# Minibinder mutations at the interface with a bacterial YCII-related domain-containing protein

Target sequence: MQYMLLINEDESIYEGDDGAKLMEETLAGHMALAQAWAEKGVAFSGERLKPGSTATTIKWNAGSHTLHDGPFAETHEELGGFYIIDVPSLDEALEWAKQIPVPGKGAVEVRPIWPMEG

Starting binder sequence: MKKPYLKLLRKIEKQIAETEKAIEEAEAAGDSTERNKIKLKALKKMKKVLQDFYEKSKDKLDDPKAKNLFESVLHIFAWLFDDFLEYFPN

The two are predicted to dock like this:
Amino acid sequence: MQYMLLINEDESIYEGDDGAKLMEETLAGHMALAQAWAEKGVAFSGERLKPGSTATTIKWNAGSHTLHDGPFAETHEELGGFYIIDVPSLDEALEWAKQIPVPGKGAVEVRPIWPMEG
Amino acid sequence: MKKPYLKLLRKIEKQIAETEKAIEEAEAAGDSTERNKIKLKALKKMKKVLQDFYEKSKDKLDDPKAKNLFESVLHIFAWLFDDFLEYFPN
């Protein structure tokens, strides 16, 4: 079953005195995770999103719509990217998600993807 | 499959050379080199991780599943590298 791992981060954490070291450690963690998936034969994909400031949001209400600069959610933590992994259970998806480096305040939302029937 | 690996490797090597040049210029001018030395260490680590991964994988790429996994790792490495560069401008 495929699970989406939605990575939400507070990008301001990299602005502090330890920011450069934290960024290096975060990137190293993502590289190690991708290699671990390949070594174990776990099918995966992922994308990095540009900052939320580059987003445009279209909002609908009663059949009409409006455009708004920025992301839909107005939080400090922004959706920064995602992985999709193919694993047998939610428990296994959660164990992999715990290995995603998320320094400071942030979250990984784990959500099963609707299966495609062949 | 060697082409996407070489493309990423050459991008990293270019950044290493530019960062080494920036350090030399800053030393000659009496300017700080601290941030660029951190950047250089990180770039050299990324290069080594990429090279080691390619060497472990290259003999397995006739298998379509192994090829797809290798491509997925390279894709992740490529945008991690681009993201890193956005954090460390010269």
């Amino acid at each position: 079953m495929q699970y989406m791992l939605l990575i939400n981060e507070d990008e301001s954490i990299y602005e502090g005195d330890d920011g450069a070291k934290l960024m290096e450690e975060t990137l190293a963690g993502h590289m190690a995770l991708a290699q671990a998936w390949a070594e174990k034969g776990v099918a995966f994909s992922g994308e990095r999103l540009k900052p939320g400031s580059t987003a445009t949001t279209i909002k609908w209400n009663a059949g009409s719509h409006t455009l708004h600069d920025g992301p839909f959610a107005e939080t400090h933590e922004e959706l920064g990217g995602f992985y999709i992994i193919d694993v047998p259970s939610l428990d296994e998806a959660l164990e992999w998600a715990k290995q995603i480096p998320v320094p400071g305040k942030g979250a990984v939302e784990v959500r099963p993807i609707w299966p495609m029937e062949g | 499959m060697k082409k996407p690996y070489l493309k990423l490797l050459r991008k990293i090597e270019k950044q290493i050379a530019e960062t080494e040049k920036a350090i030399e210029e800053a030393e000659a001018a009496g300017d700080s080199t601290e941030r660029n030395k951190i950047k250089l260490k990180a770039l050299k680590k990324m290069k080594k991780v990429l090279q080691d991964f390619y060497e472990k994988s290259k003999d397995k790429l006739d298998d379509p599943k192994a090829k797809n996994l290798f491509e997925s790792v390279l894709h992740i490495f490529a945008w991690l590298f681009d993201d890193f560069l956005e954090y460390f401008p010269n």

The site on the target, a YCII-related domain-containing protein, combined a helical face (including Ala20, Met23, Leu27, Met31 and Ala34), a loop at Gly41 and a strand from Phe44 to Arg48. The 90-residue binder engaged it mainly through helix 3, with helix 2 alongside. All structures and binding effects reported here were predicted by computation, not measured.

Each mutant was made from, and compared with, the current lead, initially the starting design. Mutations always refer to the binder, and target residues are identified as such.

## Contacts around the target's loop and strand

The first mutant combined Ala42→His in helix 2 with Ser72→Asp in helix 3. Ala42 had rested against target Glu24, while Ser72 had hydrogen-bonded to the backbone of target Phe44. The mutant was inferior by the score. His42 reached target Ala20 and Lys21 and hydrogen-bonded to Glu24, but Asp72 lost the backbone bond and the binder shifted. Aspartate probably could not replace serine as a hydrogen-bond donor.

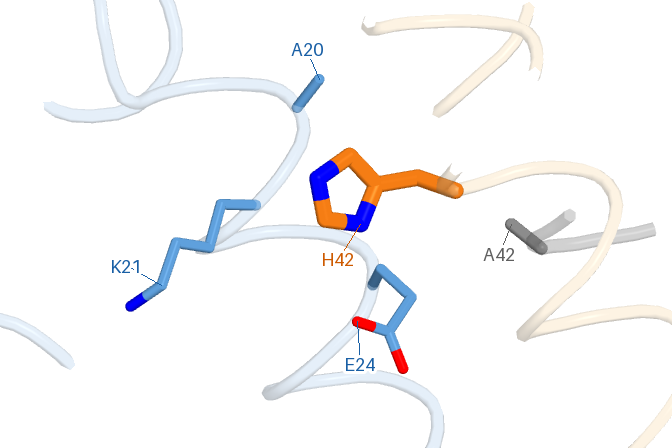
Ala42→His is shown beside target Ala20, Lys21 and Glu24, with the old side chain gray, the new one orange and target residues blue. In every panel, a dashed line is a polar contact in that particular model; the description keeps to bonds found in a majority of the models.

Leu69→Tyr and Phe77→Asp altered helix 3, where Leu69 had touched target Ala38, Gly41 and Phe44, and Phe77 target Met31 and Gln35. By the score, this pair was inferior. Tyr69 exchanged target Phe44 for Val42 and a backbone hydrogen bond to Gly41, while Asp77 kept only target Met31. A charge against methionine was plausibly unfavorable.

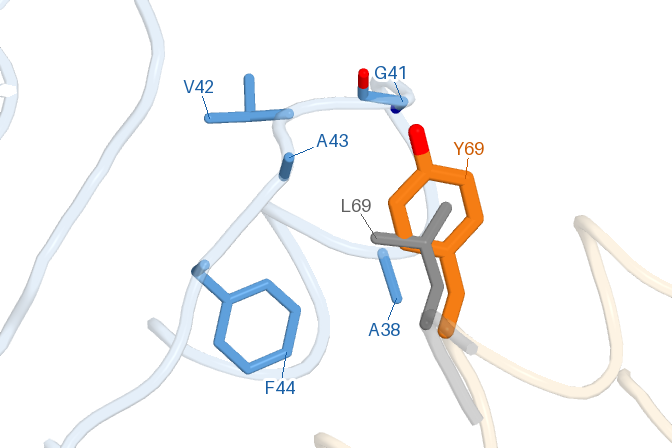
Leu69→Tyr is shown with target Ala38 and Gly41 through Phe44.

The same two contact patches were probed by Leu69→Asp with Phe77→Leu. This mutant proved far inferior. Asp69 retained only target Ala38, Leu77 only target Met31, and binder Lys65 let go of the target loop. Reduced nonpolar coverage at both positions may explain the drop.

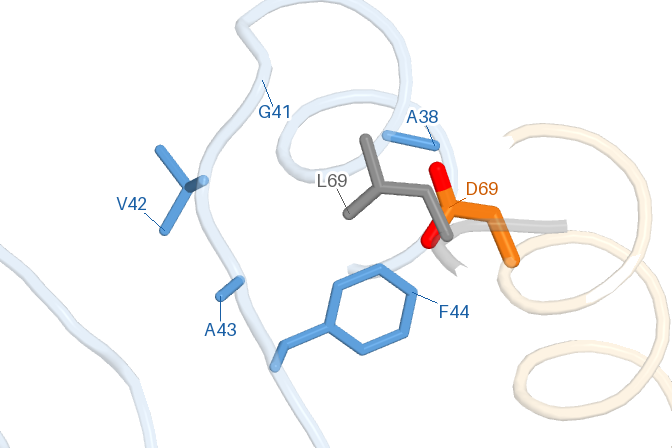
Leu69→Asp appears beside target Ala38, Gly41 and Phe44.

Val49→Phe changed a helix 2 residue that had grazed target Met31 and Gln35, and His75→Tyr a helix 3 residue hydrogen-bonded to target Glu47 and the Gly46 backbone. The result was inferior by the score. Phe49 met target Met31 and Tyr75 held target Glu47, but positions 72 and 75 both lost their bonds to the strand backbone, which likely outweighed the added packing.

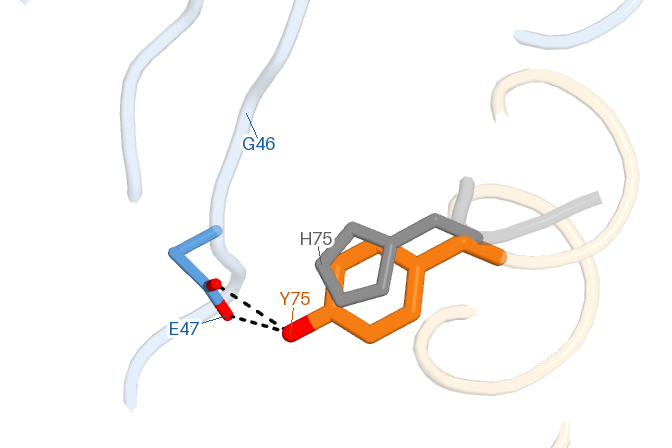
His75→Tyr is drawn with target Gly46 and Glu47.

## The middle and C-terminal turns of helix 3

Ile76→Tyr was paired with Tyr87→Val. Ile76 had sat among target Ala34, Phe44, Gly46 and Tyr83; Tyr87 had contacted target Met23 and hydrogen-bonded to the backbone of Tyr14, Gly19 and Ala20. The score placed the mutant as far inferior. No reliable binding arrangement emerged, so contacts could not explain the result, although valine lacks tyrosine's hydrogen-bonding hydroxyl.

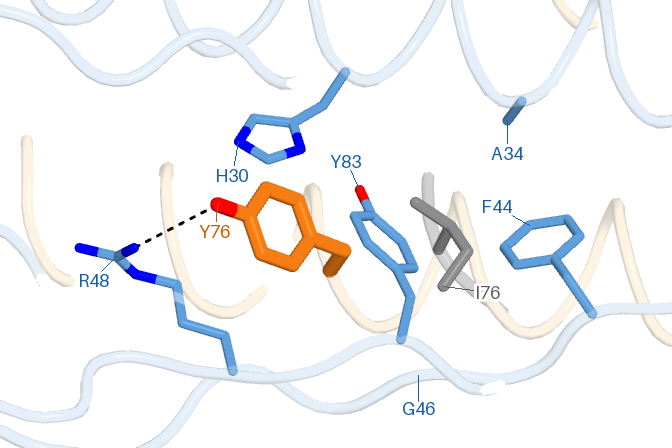
Ile76→Tyr is shown with target Ala34, Phe44, Gly46 and Tyr83.

Ile76→Tyr, in that same pocket, was next combined with Val49→Met, at the fringe of target Met31 and Gln35. This too was far inferior. Met49 gained packing and Tyr76 hydrogen-bonded to target Tyr83, but binder Ser72 and His75 lost their bonds to the strand backbone. The larger ring may have wedged helix 3 away.

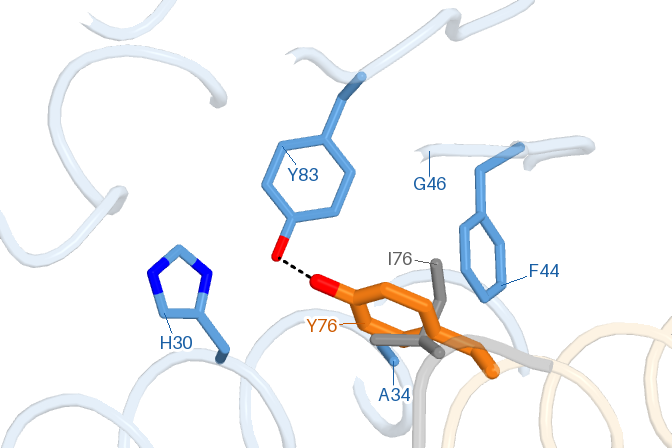
Ile76→Tyr appears among target His30, Ala34, Phe44, Gly46 and Tyr83.

Val73→Leu replaced a contact with target Ala34 and Phe44, and Tyr87→Ile the ring bonded to the target backbone around Gly19. The combination was far inferior by the score. In a shifted pose, Leu73 traded target Phe44 for Gln35, and Ile87 touched target Tyr14 and Met23 without hydrogen bonds. Losing those bonds probably contributed.

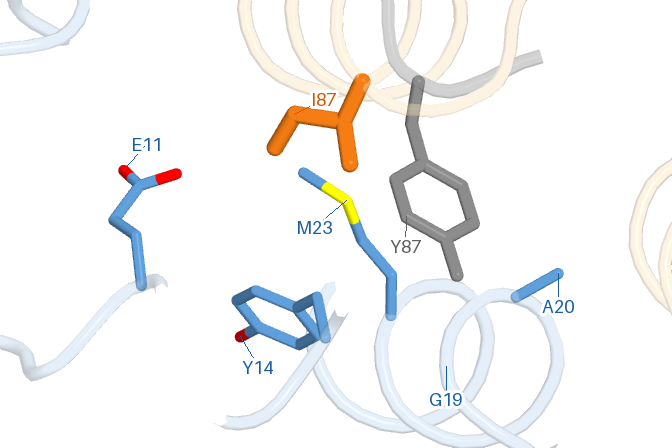
Tyr87→Ile is shown near target Tyr14, Gly19, Ala20 and Met23.

Another mutant joined the pocket mutation Ile76→Tyr to Trp79→Ala, whose original ring had lain along target Gly46, Glu47 and Arg48. It was inferior to the current lead. The binder moved, Tyr76 left target Ala34 and Phe44 for His30, Glu47 and Arg48, and Ala79 touched only target Arg48. Space vacated by tryptophan may have partly accommodated the tyrosine.

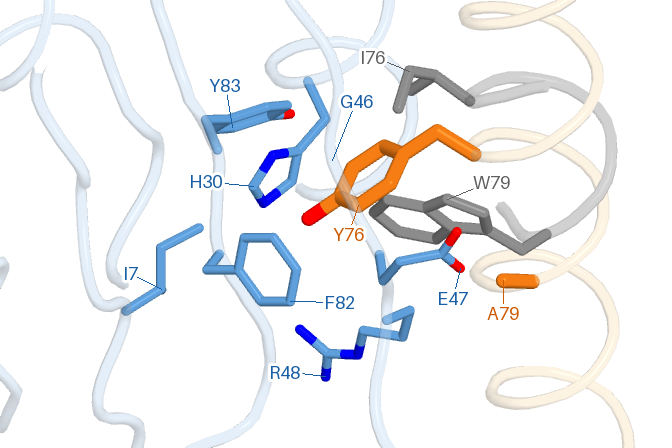
Ile76→Tyr and Trp79→Ala are drawn with target His30, Gly46, Glu47, Arg48 and Tyr83.

Trp79→Met changed that strand contact alongside Asp83→Met, at a residue salt-bridged to target Arg48. The mutant was superior by the score and became the current lead. Met79 still covered target Gly46 and Glu47, while Met83 kept contact with target Arg48 and extended to Met23 and Leu27. Flexible nonpolar chains spanning strand and helix apparently repaid the lost salt bridge, though neither mutation was tested alone.

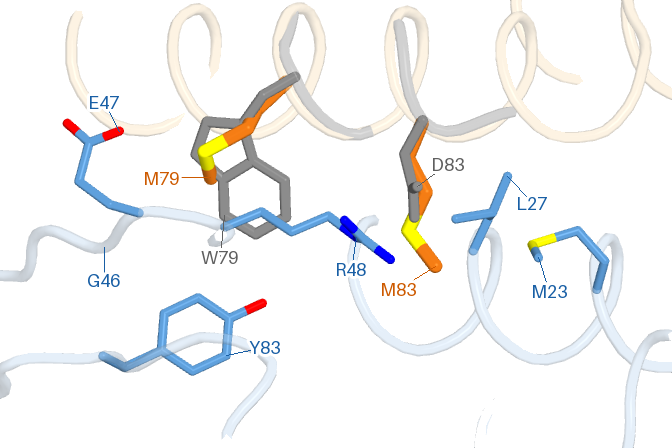
Trp79→Met and Asp83→Met are shown with target Met23, Leu27 and Gly46 through Arg48.

## The groove between the target's helix and strand

Lys45→Arg, at a helix 2 salt bridge to target Glu24, accompanied Ile76→Trp, in the pocket by target Ala34 and Phe44. By the score, the mutant was far inferior. Arg45 preserved the bridge, but Trp76 left both pocket residues despite hydrogen-bonding to target Tyr83, and the shifted binder lost target Gly41. Excess bulk at position 76 again seemed likely.

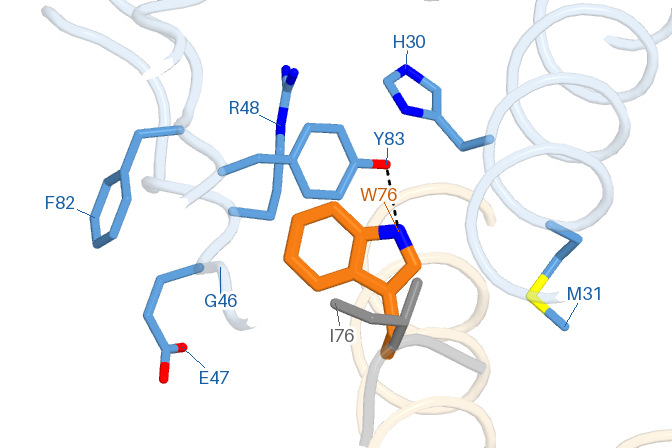
Ile76→Trp appears with target His30, Gly46, Glu47 and Tyr83.

Met46→Gly removed a helix 2 side chain lying on target Met31, and Ile76→Val shortened the pocket residue. The score was essentially unchanged, and neither mutation was kept. Binder Gly46 only brushed target Met31, and Val76 retained just target Ala34. The lost contacts did not explain the tie, but the pocket seemed to tolerate underfilling better than crowding.

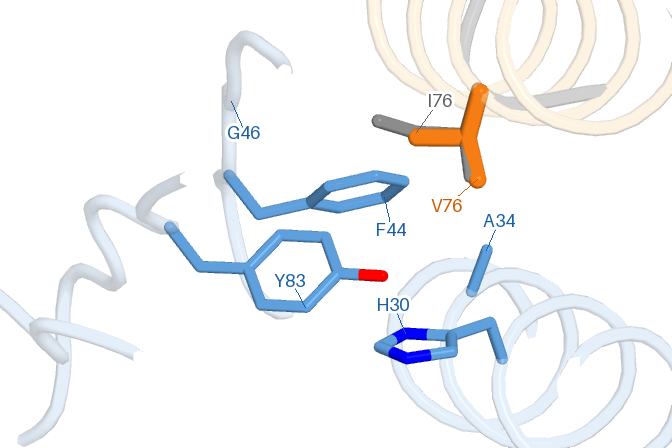
Ile76→Val is shown among target Ala34, Phe44, Gly46 and Tyr83.

Leu69→Phe was combined with Val73→Met. Leu69 had touched target Ala38, Gly41 and Phe44, and Val73 target Ala34, Gln35 and Phe44. Superior by the score, this mutant became the current lead. Phe69 added target Val42 and Ala43, and Met73 reached target Met31 while leaving Phe44. Broader nonpolar packing may have offset the polar contacts that binder Lys56 and Lys65 lost as the pose shifted.

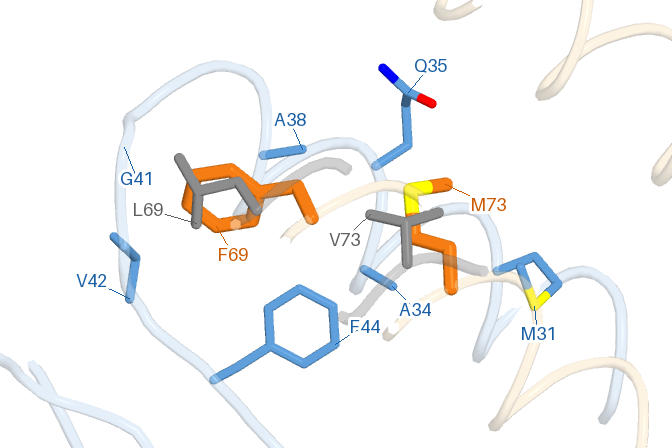
Leu69→Phe and Val73→Met are drawn with target Met31, Ala34, Ala38, Val42 and Phe44.

## Helix 2 against the target's helical face

Phe53→Trp and Phe81→Tyr changed marginal contacts, the former with target Met31 and Gln35, the latter with target Leu27. The pair was inferior by the score. Trp53 met target Ala38, Tyr81 found no stable partner, and helix 2 rearranged its contacts around target Glu24. No single contact clearly accounted for the decline.

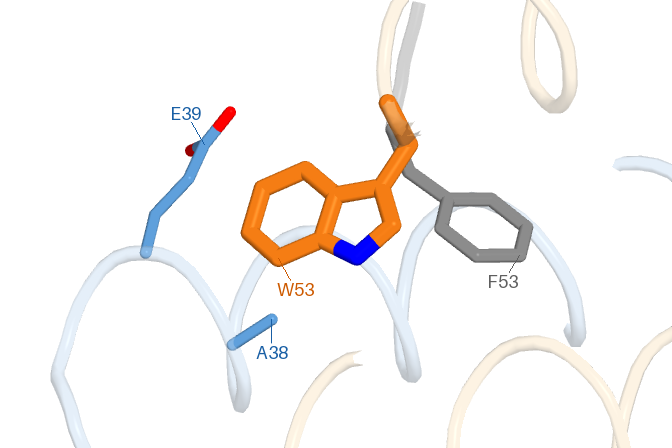
Phe53→Trp is shown near target Ala38 and Glu39, with the old binder superimposed on the new pose.

Lys39→Phe came with Ala42→Arg; Lys39 had skimmed target Ala20, and Ala42 had lain against target Ala20 and Glu24. The outcome was far inferior. Phe39 made no lasting contact, whereas Arg42 added target Lys21 and a salt bridge to Glu24. These contacts left the drop unexplained, though an exposed phenylalanine or bulk at position 42 could have been costly.

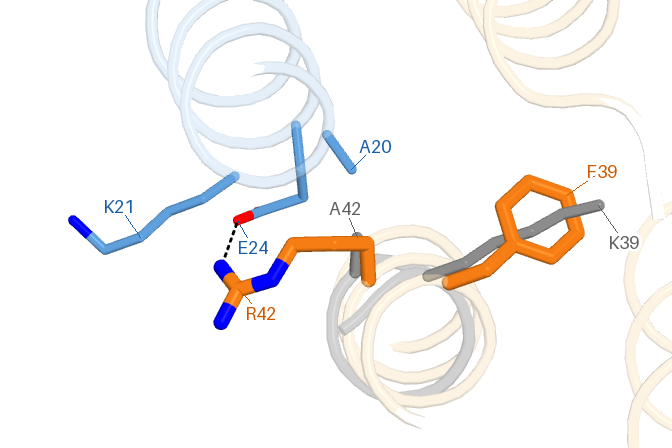
Ala42→Arg and Lys39→Phe appear beside target Ala20, Lys21 and Glu24.

Lys45→Arg, next to target Glu24, was tried with Met73→Val, at a contact with target Met31, Ala34 and Gln35. The mutant scored about level with the current lead, which was retained. Both new residues kept those partners, and Val73 also touched target Phe44, suggesting that either valine or methionine suited position 73.

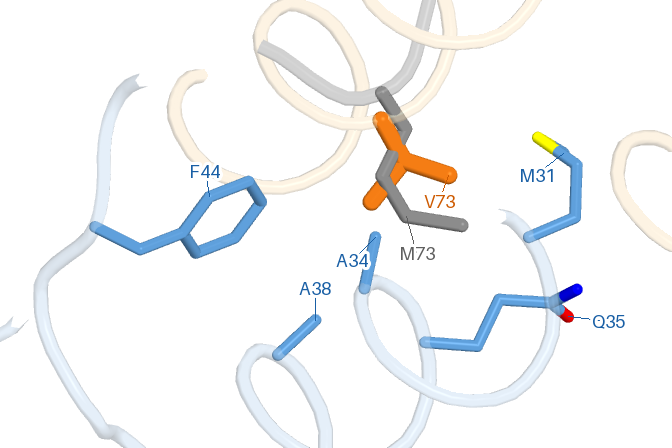
Met73→Val is shown with target Met31, Ala34, Gln35 and Phe44.

## Helix 3 and the C-terminal loop

Met73→Lys altered the same contact with the target helix, while Phe88→Asp replaced a loop residue covering target Gly19, Ala20 and Met23. This mutant was far inferior by the score. Its complex could not be modelled with confidence; placing charges on two largely nonpolar patches was a plausible cause.

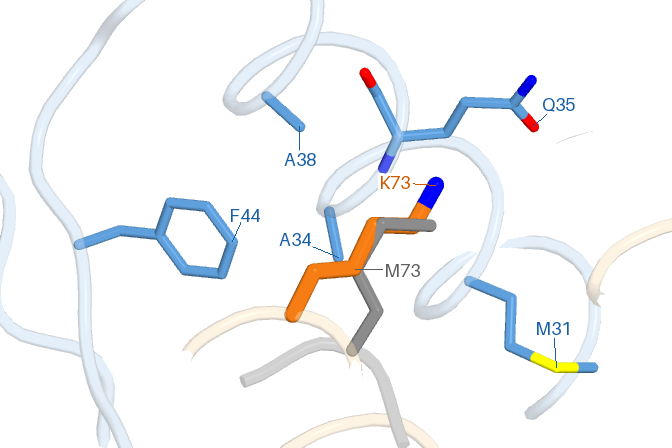
Met73→Lys is drawn with target Met31, Ala34, Gln35 and Phe44.

Phe81→Val, at a faint contact with target Leu27, was paired with Phe88→Tyr, over target Gly19, Ala20 and Met23. The result was again far inferior. With no dependable pose, the cause remained uncertain: valine might have weakened the binder's own core, or the added hydroxyl might have fitted poorly.

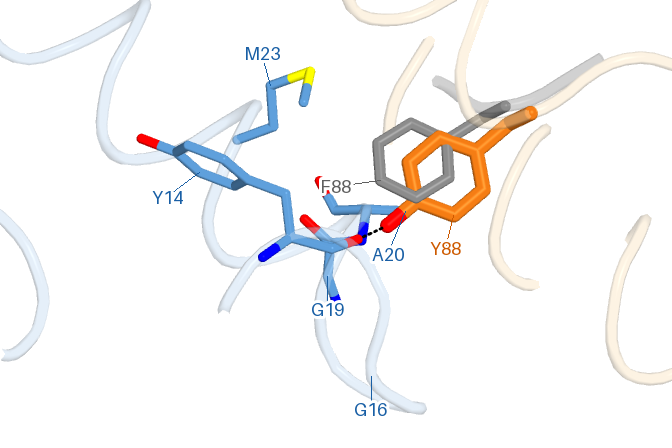
Phe88→Tyr appears with target Tyr14, Gly19, Ala20 and Met23.

Phe69→Leu and Phe84→Leu replaced rings that had contacted target Ala38 and Gly41 through Phe44, and target Ala20 and Met23, respectively. The mutant was superior by the score and was carried forward. Leu69 touched target Gly41 and Phe44, Leu84 settled on target Leu27, and a shift brought binder Ile38 and Lys41 onto target Glu24. The smaller side chains may together have let the helices seat better.

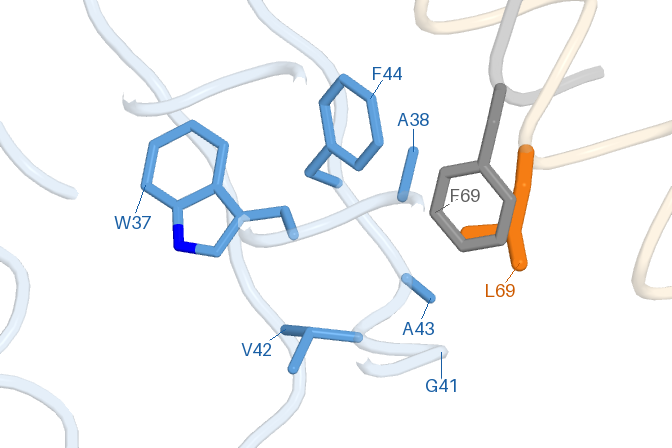
Phe69→Leu is shown beside target Ala38 and Gly41 through Phe44.

## The overall interface

That mutant was the best design, far superior to the start by the score, with a confidently predicted interface. Position 69 had returned to leucine, leaving Val73→Met, Trp79→Met, Asp83→Met and Phe84→Leu as the net mutations.

Final binder sequence: MKKPYLKLLRKIEKQIAETEKAIEEAEAAGDSTERNKIKLKALKKMKKVLQDFYEKSKDKLDDPKAKNLFESMLHIFAMLFDMLLEYFPN

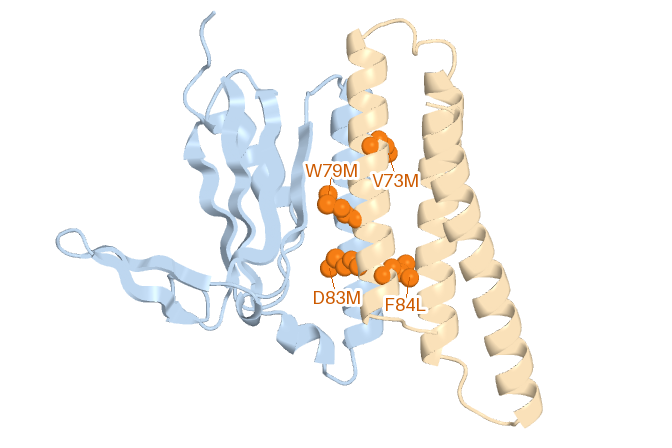
The whole final complex is shown with the target pale blue, the binder pale orange and side chains differing from the start as orange spheres.

The predictions favored a binder that laid a mostly aliphatic face of helix 3 between the target's helix and strand. That meant leucine at 69 (phenylalanine also served), valine or methionine at 73, isoleucine or valine at 76, methionines at 79 and 83, and leucines at 80 and 84 over target Leu27. They also favored keeping Ser72, His75 and Tyr87 for hydrogen bonds to the target backbone, Phe77 and Phe88 for nonpolar packing, and a small residue at 42.

Changes to avoid, by the same predictions, were aromatic residues at 76, charges at 69, 73, 77 or 88, and aliphatic replacements for Tyr87. Because mutations came in pairs, these preferences were inferences, best supported at position 76. Across the series, a new hydrogen bond or salt bridge did not by itself signal better predicted binding; the gains came with changes in nonpolar fit.